Biochemist: The target is a phage protein: MENIRQLPIMLNESGDLVIKRTDNEIIERLFALVQTQFATQNNMLEEVGQDVGKLGEAIGSFDTRLTEAQLANVASKLIRGQLQQERHEKAKFFVENTVQLTIETVEGTKSNLEQAVRELIKKDTTRVMRQITSYVKQQLGLESIDNIPNGLVPKHGQLLKELTWRKLDNYMEKGEL

The starting minibinder is: MLREIFRRLVERLRRSPDDARRIVDEAMRTFRERGRENGHPPSSLELRFVRRFFRVVAAVLVS

This is the structural model for those sequences.
Amino acid sequence: MENIRQLPIMLNESGDLVIKRTDNEIIERLFALVQTQFATQNNMLEEVGQDVGKLGEAIGSFDTRLTEAQLANVASKLIRGQLQQERHEKAKFFVENTVQLTIETVEGTKSNLEQAVRELIKKDTTRVMRQITSYVKQQLGLESIDNIPNGLVPKHGQLLKELTWRKLDNYMEKGEL
Amino acid sequence: MLREIFRRLVERLRRSPDDARRIVDEAMRTFRERGRENGHPPSSLELRFVRRFFRVVAAVLVS
């Protein structure tokens, strides 16, 4: 039967509508074809599901390895130089902000006073810088600031943003001069 | 507040340079006391820096 115009129904000698015996064979073949299609689709879905599972495992493994690499790899010399400059600028801010407004009250005084205060600021910036470096090193759990891993660079910036005189002084009283 | 303390420090140093040590010590006492009254006592880092600052100013103004 090549198209739907061949119907499996005929009239018998009594005028009854009957289904020919070959109609059961056609129905059985259609059912078998449908079962084969479902089995094929099931196998394809199973393979897709396995492939998605393998992809999920690969993504999870890659993410784990990426995180481990970021924590194992030391930040570049350029990045460490930038971090050192950030610590220096923070130290300079603490020192200069403390004295900035008071210098104005001696305007018209000796120019060597301004030079002496600039030298004091430079010296004390260096002193505070050492303490900030020690604080950040301790907070990050590092034995050397030069070994800072890439994964901790954002936390370094956050520590400086949140740092105050009081936090730095509290750190100094617990352990170091 | 530090600006007021510093202004008085400079005035006293100009009038009585021979009393520089006592004037610095009094300025430091005032700085500590006003920090405490404001509920923000200065940290020991702040106290050491401010004392060095006052001593440098005194050394320059007295010489």
């Amino acid at each position: 039967m090549e198209n739907i115009r061949q119907l499996p129904i005929m009239l018998n000698e009594s005028g009854d509508l009957v289904i020919k015996r070959t109609d059961n064979e056609i129905i059985e073949r259609l059912f078998a074809l449908v079962q084969t299609q479902f089995a094929t689709q099931n196998n394809m879905l199973e393979e897709v599901g396995q492939d998605v599972g393998k992809l999920g495992e690969a993504i999870g493994s890659f993410d784990t390895r990426l995180t481990e690499a970021q924590l194992a790899n030391v930040a570049s010399k350029l990045i460490r130089g930038q971090l050192q400059q950030e610590r220096h600028e923070k130290a300079k801010f603490f020192v200069e902000n403390t004295v900035q407004l008071t210098i104005e009250t001696v305007e018209g005084t000796k120019s060597n006073l301004e030079q002496a205060v600039r030298e004091l600021i430079k010296k004390d910036t260096t002193r505070v810088m050492r303490q900030i470096t020690s604080y950040v090193k301790q907070q990050l759990g590092l034995e050397s600031i030069d070994n800072i891993p890439n994964g901790l660079v954002p936390k370094h910036g956050q520590l400086l943003k949140e740092l105050t005189w009081r936090k730095l002084d509290n750190y100094m009283e617990k352990g170091e001069l | 507040m530090l600006r007021e303390i510093f202004r008085r420090l400079v005035e006293r140093l100009r009038r009585s340079p021979d009393d520089a040590r006592r004037i610095v010590d009094e300025a430091m006492r005032t700085f500590r006391e006003r920090g405490r009254e404001n509920g923000h006592p200065p940290s020991s880092l702040e106290l050491r820096f401010v004392r060095r600052f006052f001593r440098v100013v005194a050394a320059v103004l007295v010489s």

Structural biologist: All structures and binding effects here are computed, not measured.

Biochemist: What does L2F+L45I+V57E do?

Structural biologist: Binder L2 touches target T98 and T102, L45 sits against target W165, L168, D169 and M172, and V57 meets target L113. This step ranks worse than the parent, the best design so far. No reliable pose emerges; a charge beside L113 may be costly, though no substitution is isolated.

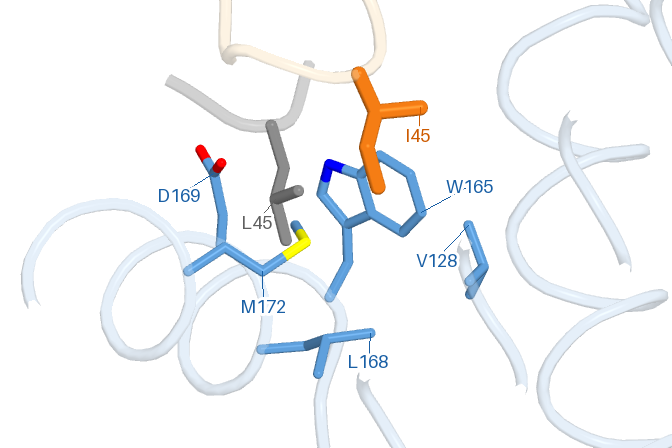
L45I near target W165, L168 and M172, with the old side chain gray, the new orange and target residues blue. Dashes in these pictures mark polar contacts in a single prediction; some don't hold up in repeat predictions, and the text doesn't count them.

Biochemist: And F31Y?

Structural biologist: F31, on the binder's second helix, has no stable target contact. The substitution is predicted to be neutral, and the parent stays. Tyrosine makes no lasting contact either, which probably explains it.

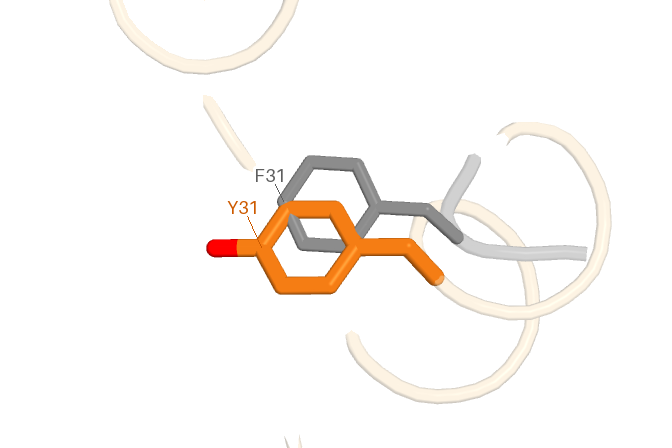
F31Y, with no target residue close enough to draw.

Biochemist: What about R32I+S43T+F49P?

Structural biologist: Binder R32 has no steady partner, loop residue S43 touches target D169, and third-helix F49 nestles among target V95, T98, V99, L120 and D124. The combination is predicted to be deleterious. Its placement is uncertain; proline may distort the helix as well as removing the ring.

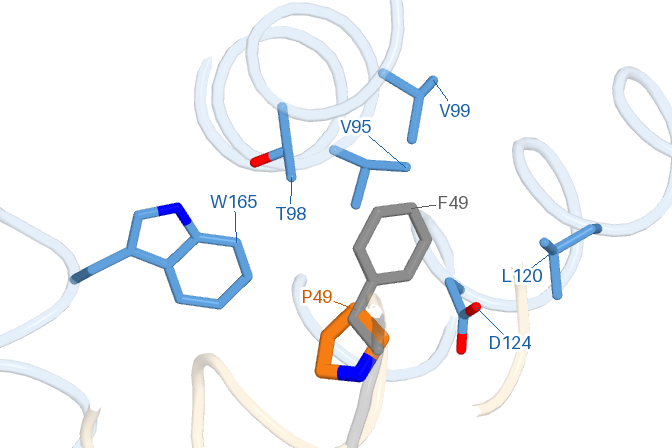
F49P overlaid on the parent's pose, near target V95, V99 and L120.

Biochemist: How does V10N+E46A+V57G fare?

Structural biologist: Binder V10, E46 and V57 touch target V106, W165 and L113, respectively. A weaker binder is expected, with no dependable pose. Lost nonpolar surface and a helix-loosening glycine could both contribute.

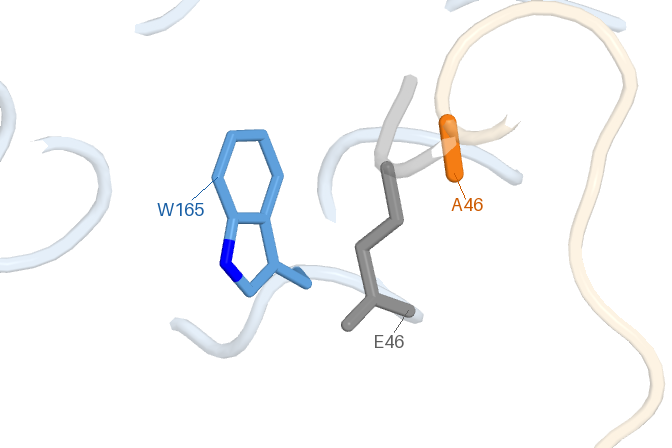
E46A overlaid on the parent's pose, beside target W165.

Biochemist: And E46W+R52H+V57F?

Structural biologist: Binder E46 and V57 lean on target W165 and L113, while R52 forms a salt bridge with target D124. By the model, this variant is less likely to bind. Its pose is unresolved, but crowding by larger rings or loss of the bridge is plausible.

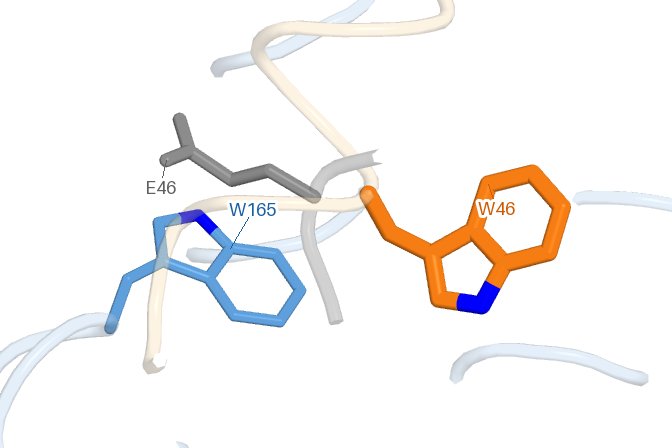
E46W overlaid on the parent's pose, beside target W165.

Biochemist: What happens with S44A+F49L+R52H?

Structural biologist: Binder S44 hydrogen-bonds to target D169 and E173, and F49 and R52 both reach target D124. The step ranks worse and gives no trustworthy pose. Giving up a hydroxyl, a ring and a full positive charge together may cost too much.

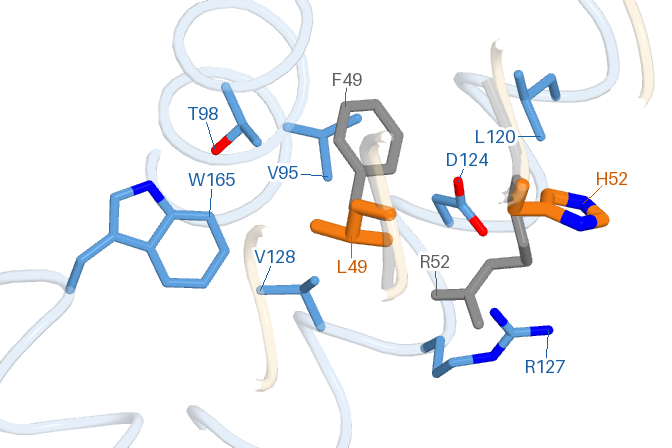
F49L+R52H near target L120, D124 and R127.

Biochemist: And F49A alone?

Structural biologist: The binder's ring covers the patch around target V95, V99 and L120. Removing it is predicted to be deleterious. No clear pose results; alanine is probably too small to cover that surface.

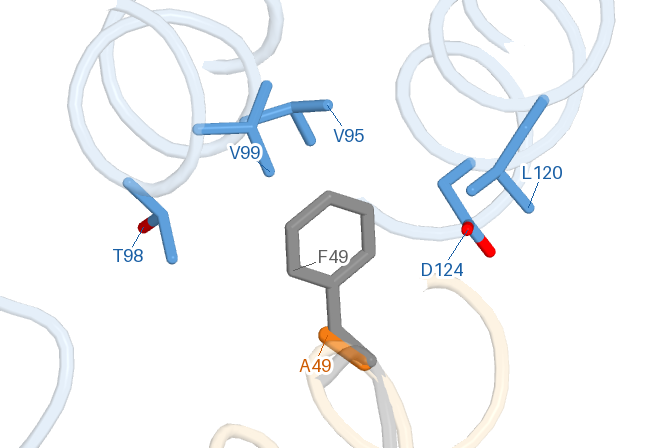
F49A overlaid on the parent's pose, near target V95, V99 and L120.

Biochemist: What about L61I?

Structural biologist: Binder L61 only grazes target T109. The variant ranks about the same and is not kept. Isoleucine has no steady contact, and binder S44 loses a hydrogen bond to target D169. Position 61 seems peripheral here.

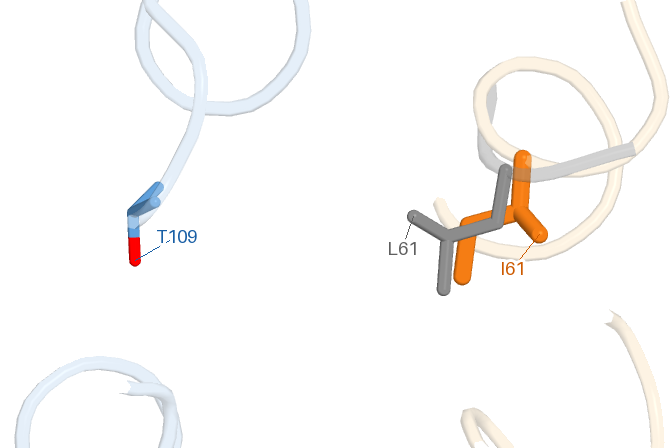
L61I beside target T109.

Biochemist: How about R3A+R52I+F53W?

Structural biologist: Binder R3 touches target T105, R52 pairs with target D124, and F53 lies among target V99, T102, V117 and L120. This is expected to be a weaker binder. It cannot be placed reliably; isoleucine cannot form the salt bridge, and tryptophan may be too bulky.

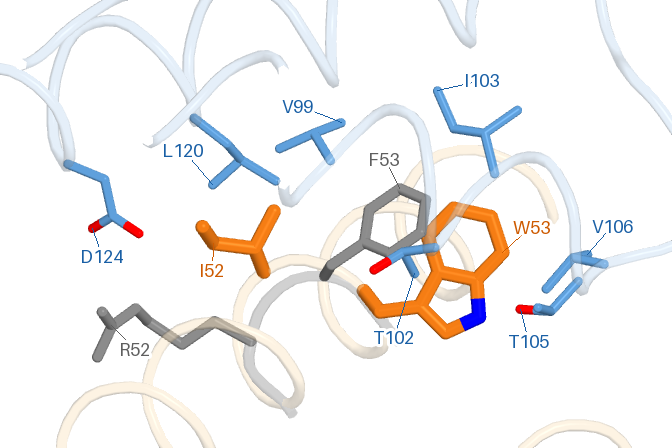
R52I+F53W near target V99, T102, L120 and D124.

Biochemist: And S43T+S44P+F49L?

Structural biologist: Both binder serines contact target D169, and F49 covers the patch around target V99. The predicted effect is neutral, so the parent stays. T43 hydrogen-bonds to target D169, which P44 only brushes, and L49 meets target T98, D124 and W165. Gains may offset losses, and position 49 apparently need not be aromatic.

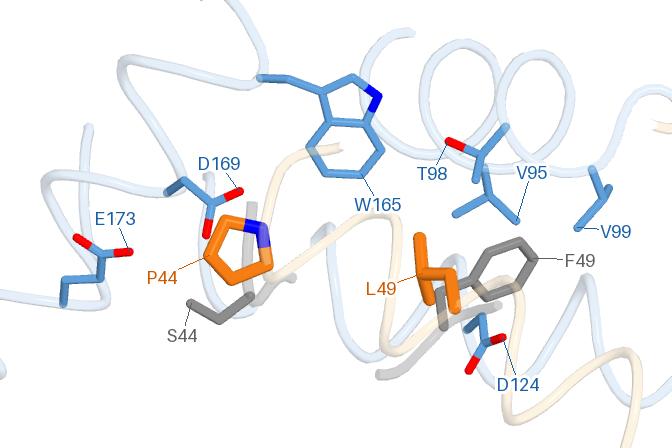
S44P+F49L near target T98, D124, W165 and D169.

Biochemist: What does F53R do?

Structural biologist: Binder F53 occupies the largely nonpolar patch around target V117 and L120. With arginine, the design is less likely to bind, by the model. There is no convincing pose, probably because burying a charge there is costly.

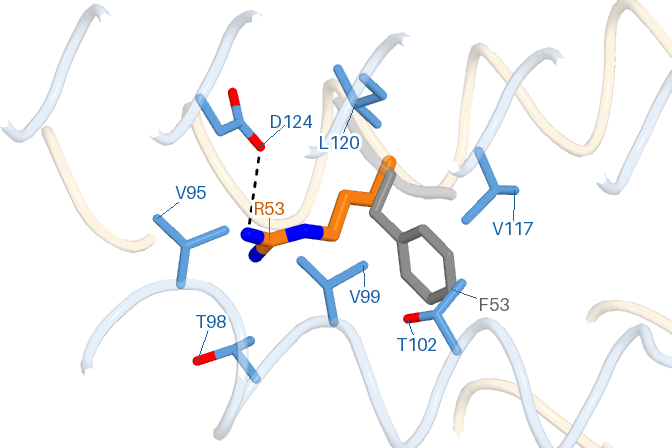
F53R near target V99, V117 and L120.

Biochemist: And L2M?

Structural biologist: L2, on the binder's first helix, rests on target T98 and T102. The substitution is predicted to be beneficial, making this the parent. M2 reaches target V99, and binder S43 gains contact with target W165. Flexible methionine may reach nonpolar surface more easily than branched leucine.

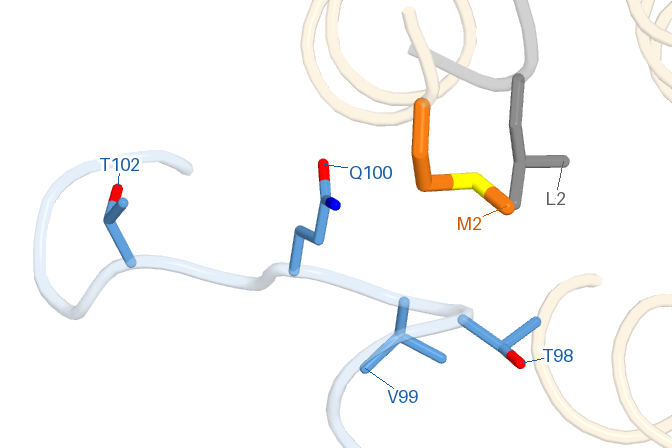
L2M near target T98, V99 and T102.

Biochemist: What about M2L+F6L+S44P?

Structural biologist: Binder M2 touches target V99, F6 lies on target L101, T105 and V106, and the S44 backbone hydrogen-bonds to target D169. The step ranks worse, without a reliable pose. Reverting methionine, shrinking the ring to leucine and losing a backbone NH to proline could each matter.

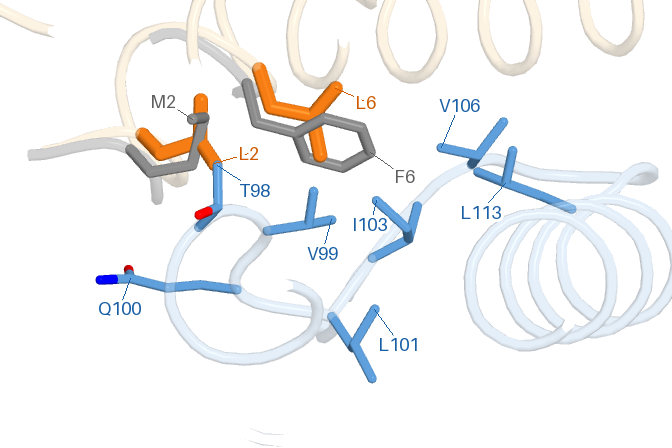
M2L+F6L near target V99, L101 and V106.

Biochemist: And R14E+S43T+S44H?

Structural biologist: Binder R14 hydrogen-bonds to the backbone of target E107, S43 touches target W165 and D169, and S44 bonds to that same aspartate. This is expected to be a far stronger binder and becomes the parent. E14 has no steady contact, T43 rests on target W165, and H44 meets target E173. The pose shifts, bringing binder M2, R3 and F6 to target T105, E104 and L113, respectively. That reseating may explain the gain, but no single substitution can be credited.

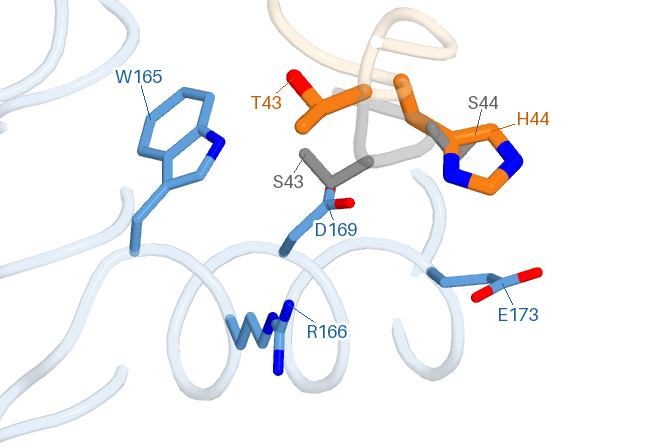
S43T+S44H near target W165, D169 and E173.

Biochemist: How does E46Q fare?

Structural biologist: Binder E46 now hydrogen-bonds to target T98. Glutamine ranks worse. It lies against target T98 and W165 without that bond, suggesting that the carboxylate is the better partner for threonine's hydroxyl in this pose.

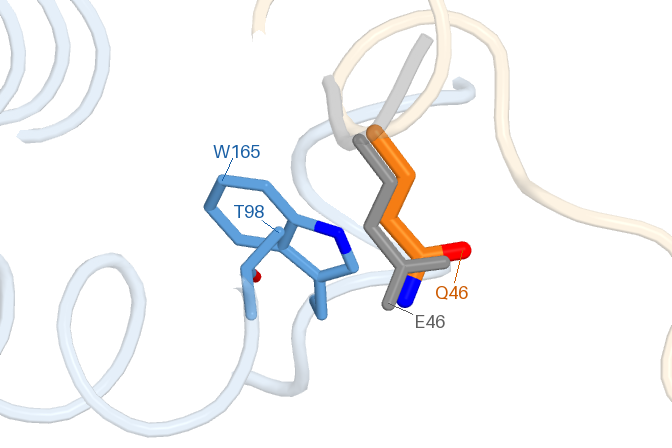
E46Q beside target T98 and W165.

Biochemist: And F53L?

Structural biologist: In this parent, F53 contacts target T102, T105, V106 and V117. The substitution is predicted to be strongly deleterious. Leucine touches target V117 and L120, and the recently gained first-helix contacts disappear, so the ring may support the shifted pose.

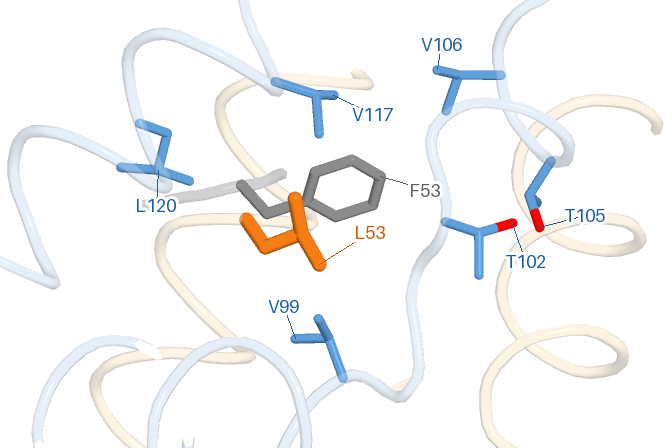
F53L near target T102, V106, V117 and L120.

Biochemist: What about F53M+L61F?

Structural biologist: Binder F53 has those same partners, and L61 touches target K110. The pair ranks far worse. M53 meets target V99, T102 and L120, while F61 stays on the lysine. The same first-helix contacts vanish, again hinting at the missing ring at 53.

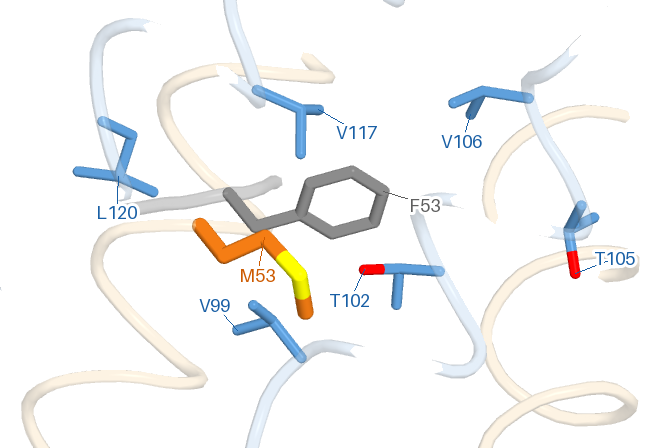
F53M near target V99, T102 and L120.

Biochemist: And F6L+H44P?

Structural biologist: Binder F6 touches target T105, V106 and L113, and H44 touches target E173. By the model, this design is far less likely to bind. L6 trades target L113 for T102, P44 moves to target D169, and binder E46 loses its bond to target T98. Leucine's shorter reach or proline's rigidity may unsettle this pose.

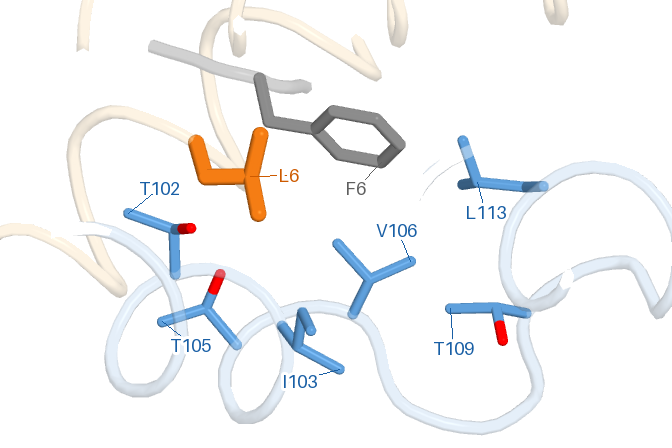
F6L near target T102, T105, V106 and L113.

Biochemist: What does F49V+F53L do?

Structural biologist: Binder F49 contacts target T98, T102, L120, I121 and D124, and F53, a helical turn away, also touches target T102. The pair ranks better and is kept. The pose shifts: V49 touches target T98, L53 covers target V99, V117 and L120, M2 reaches target V99 and Q100, and the P41 backbone bonds to target R166. Since F53L alone ranks far worse, the smaller valine may give leucine room to settle.

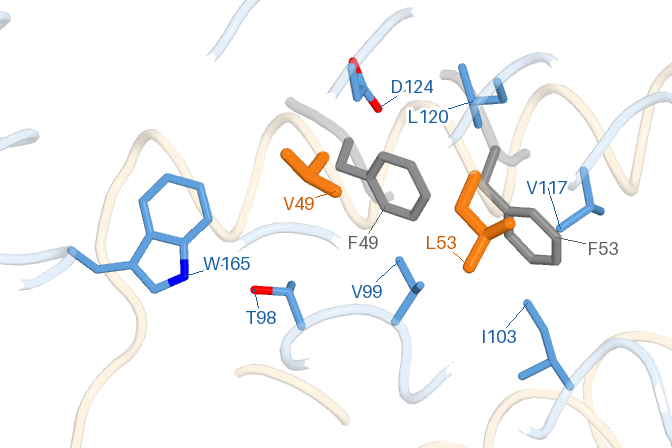
F49V+F53L near target T98, V99, V117 and L120.

Biochemist: Which design is best overall?

Structural biologist: The one carrying L2M+R14E+S43T+S44H+F49V+F53L, which ranks far better than the start and has a confidently predicted interface: MMREIFRRLVERLERSPDDARRIVDEAMRTFRERGRENGHPPTHLELRVVRRLFRVVAAVLVS

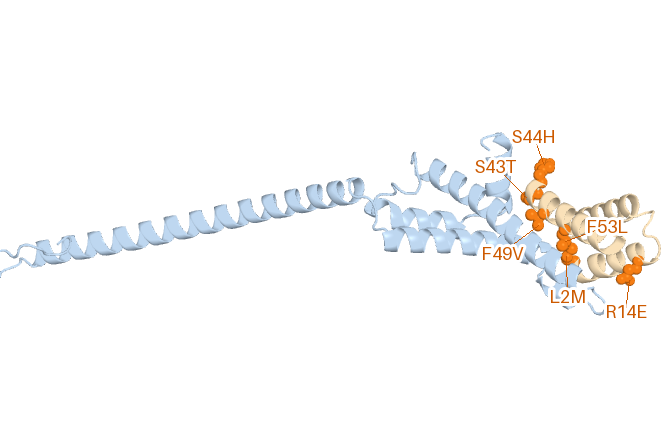
The final complex, with the target pale blue, the binder pale orange and changed side chains as orange spheres.

Biochemist: So what does this target want from a binder?

Structural biologist: The predictions favor a nonpolar face on the third helix: L45 against target W165 and L168, L53 against target V99, V117 and L120, and V56, V57 and V60 along the stretch around target L113 and A116. Binder positions 49 and 53 are best chosen together, with valine and leucine ahead of two phenylalanines. On the first helix, flexible M2 and aromatic F6 extend that face.

Around it, the favored design has T43 and H44 where the third helix begins, backbone hydrogen bonds from 44 and 45 to target D169, E46 beside target T98, and R52 paired with target D124. The predictions disfavor alanine at 49, arginine at 53, glutamine at 46, and shrinking 53 while 49 stays large. Replacing binder F6, R52 or V57 also looks risky, though that evidence comes only from combined substitutions.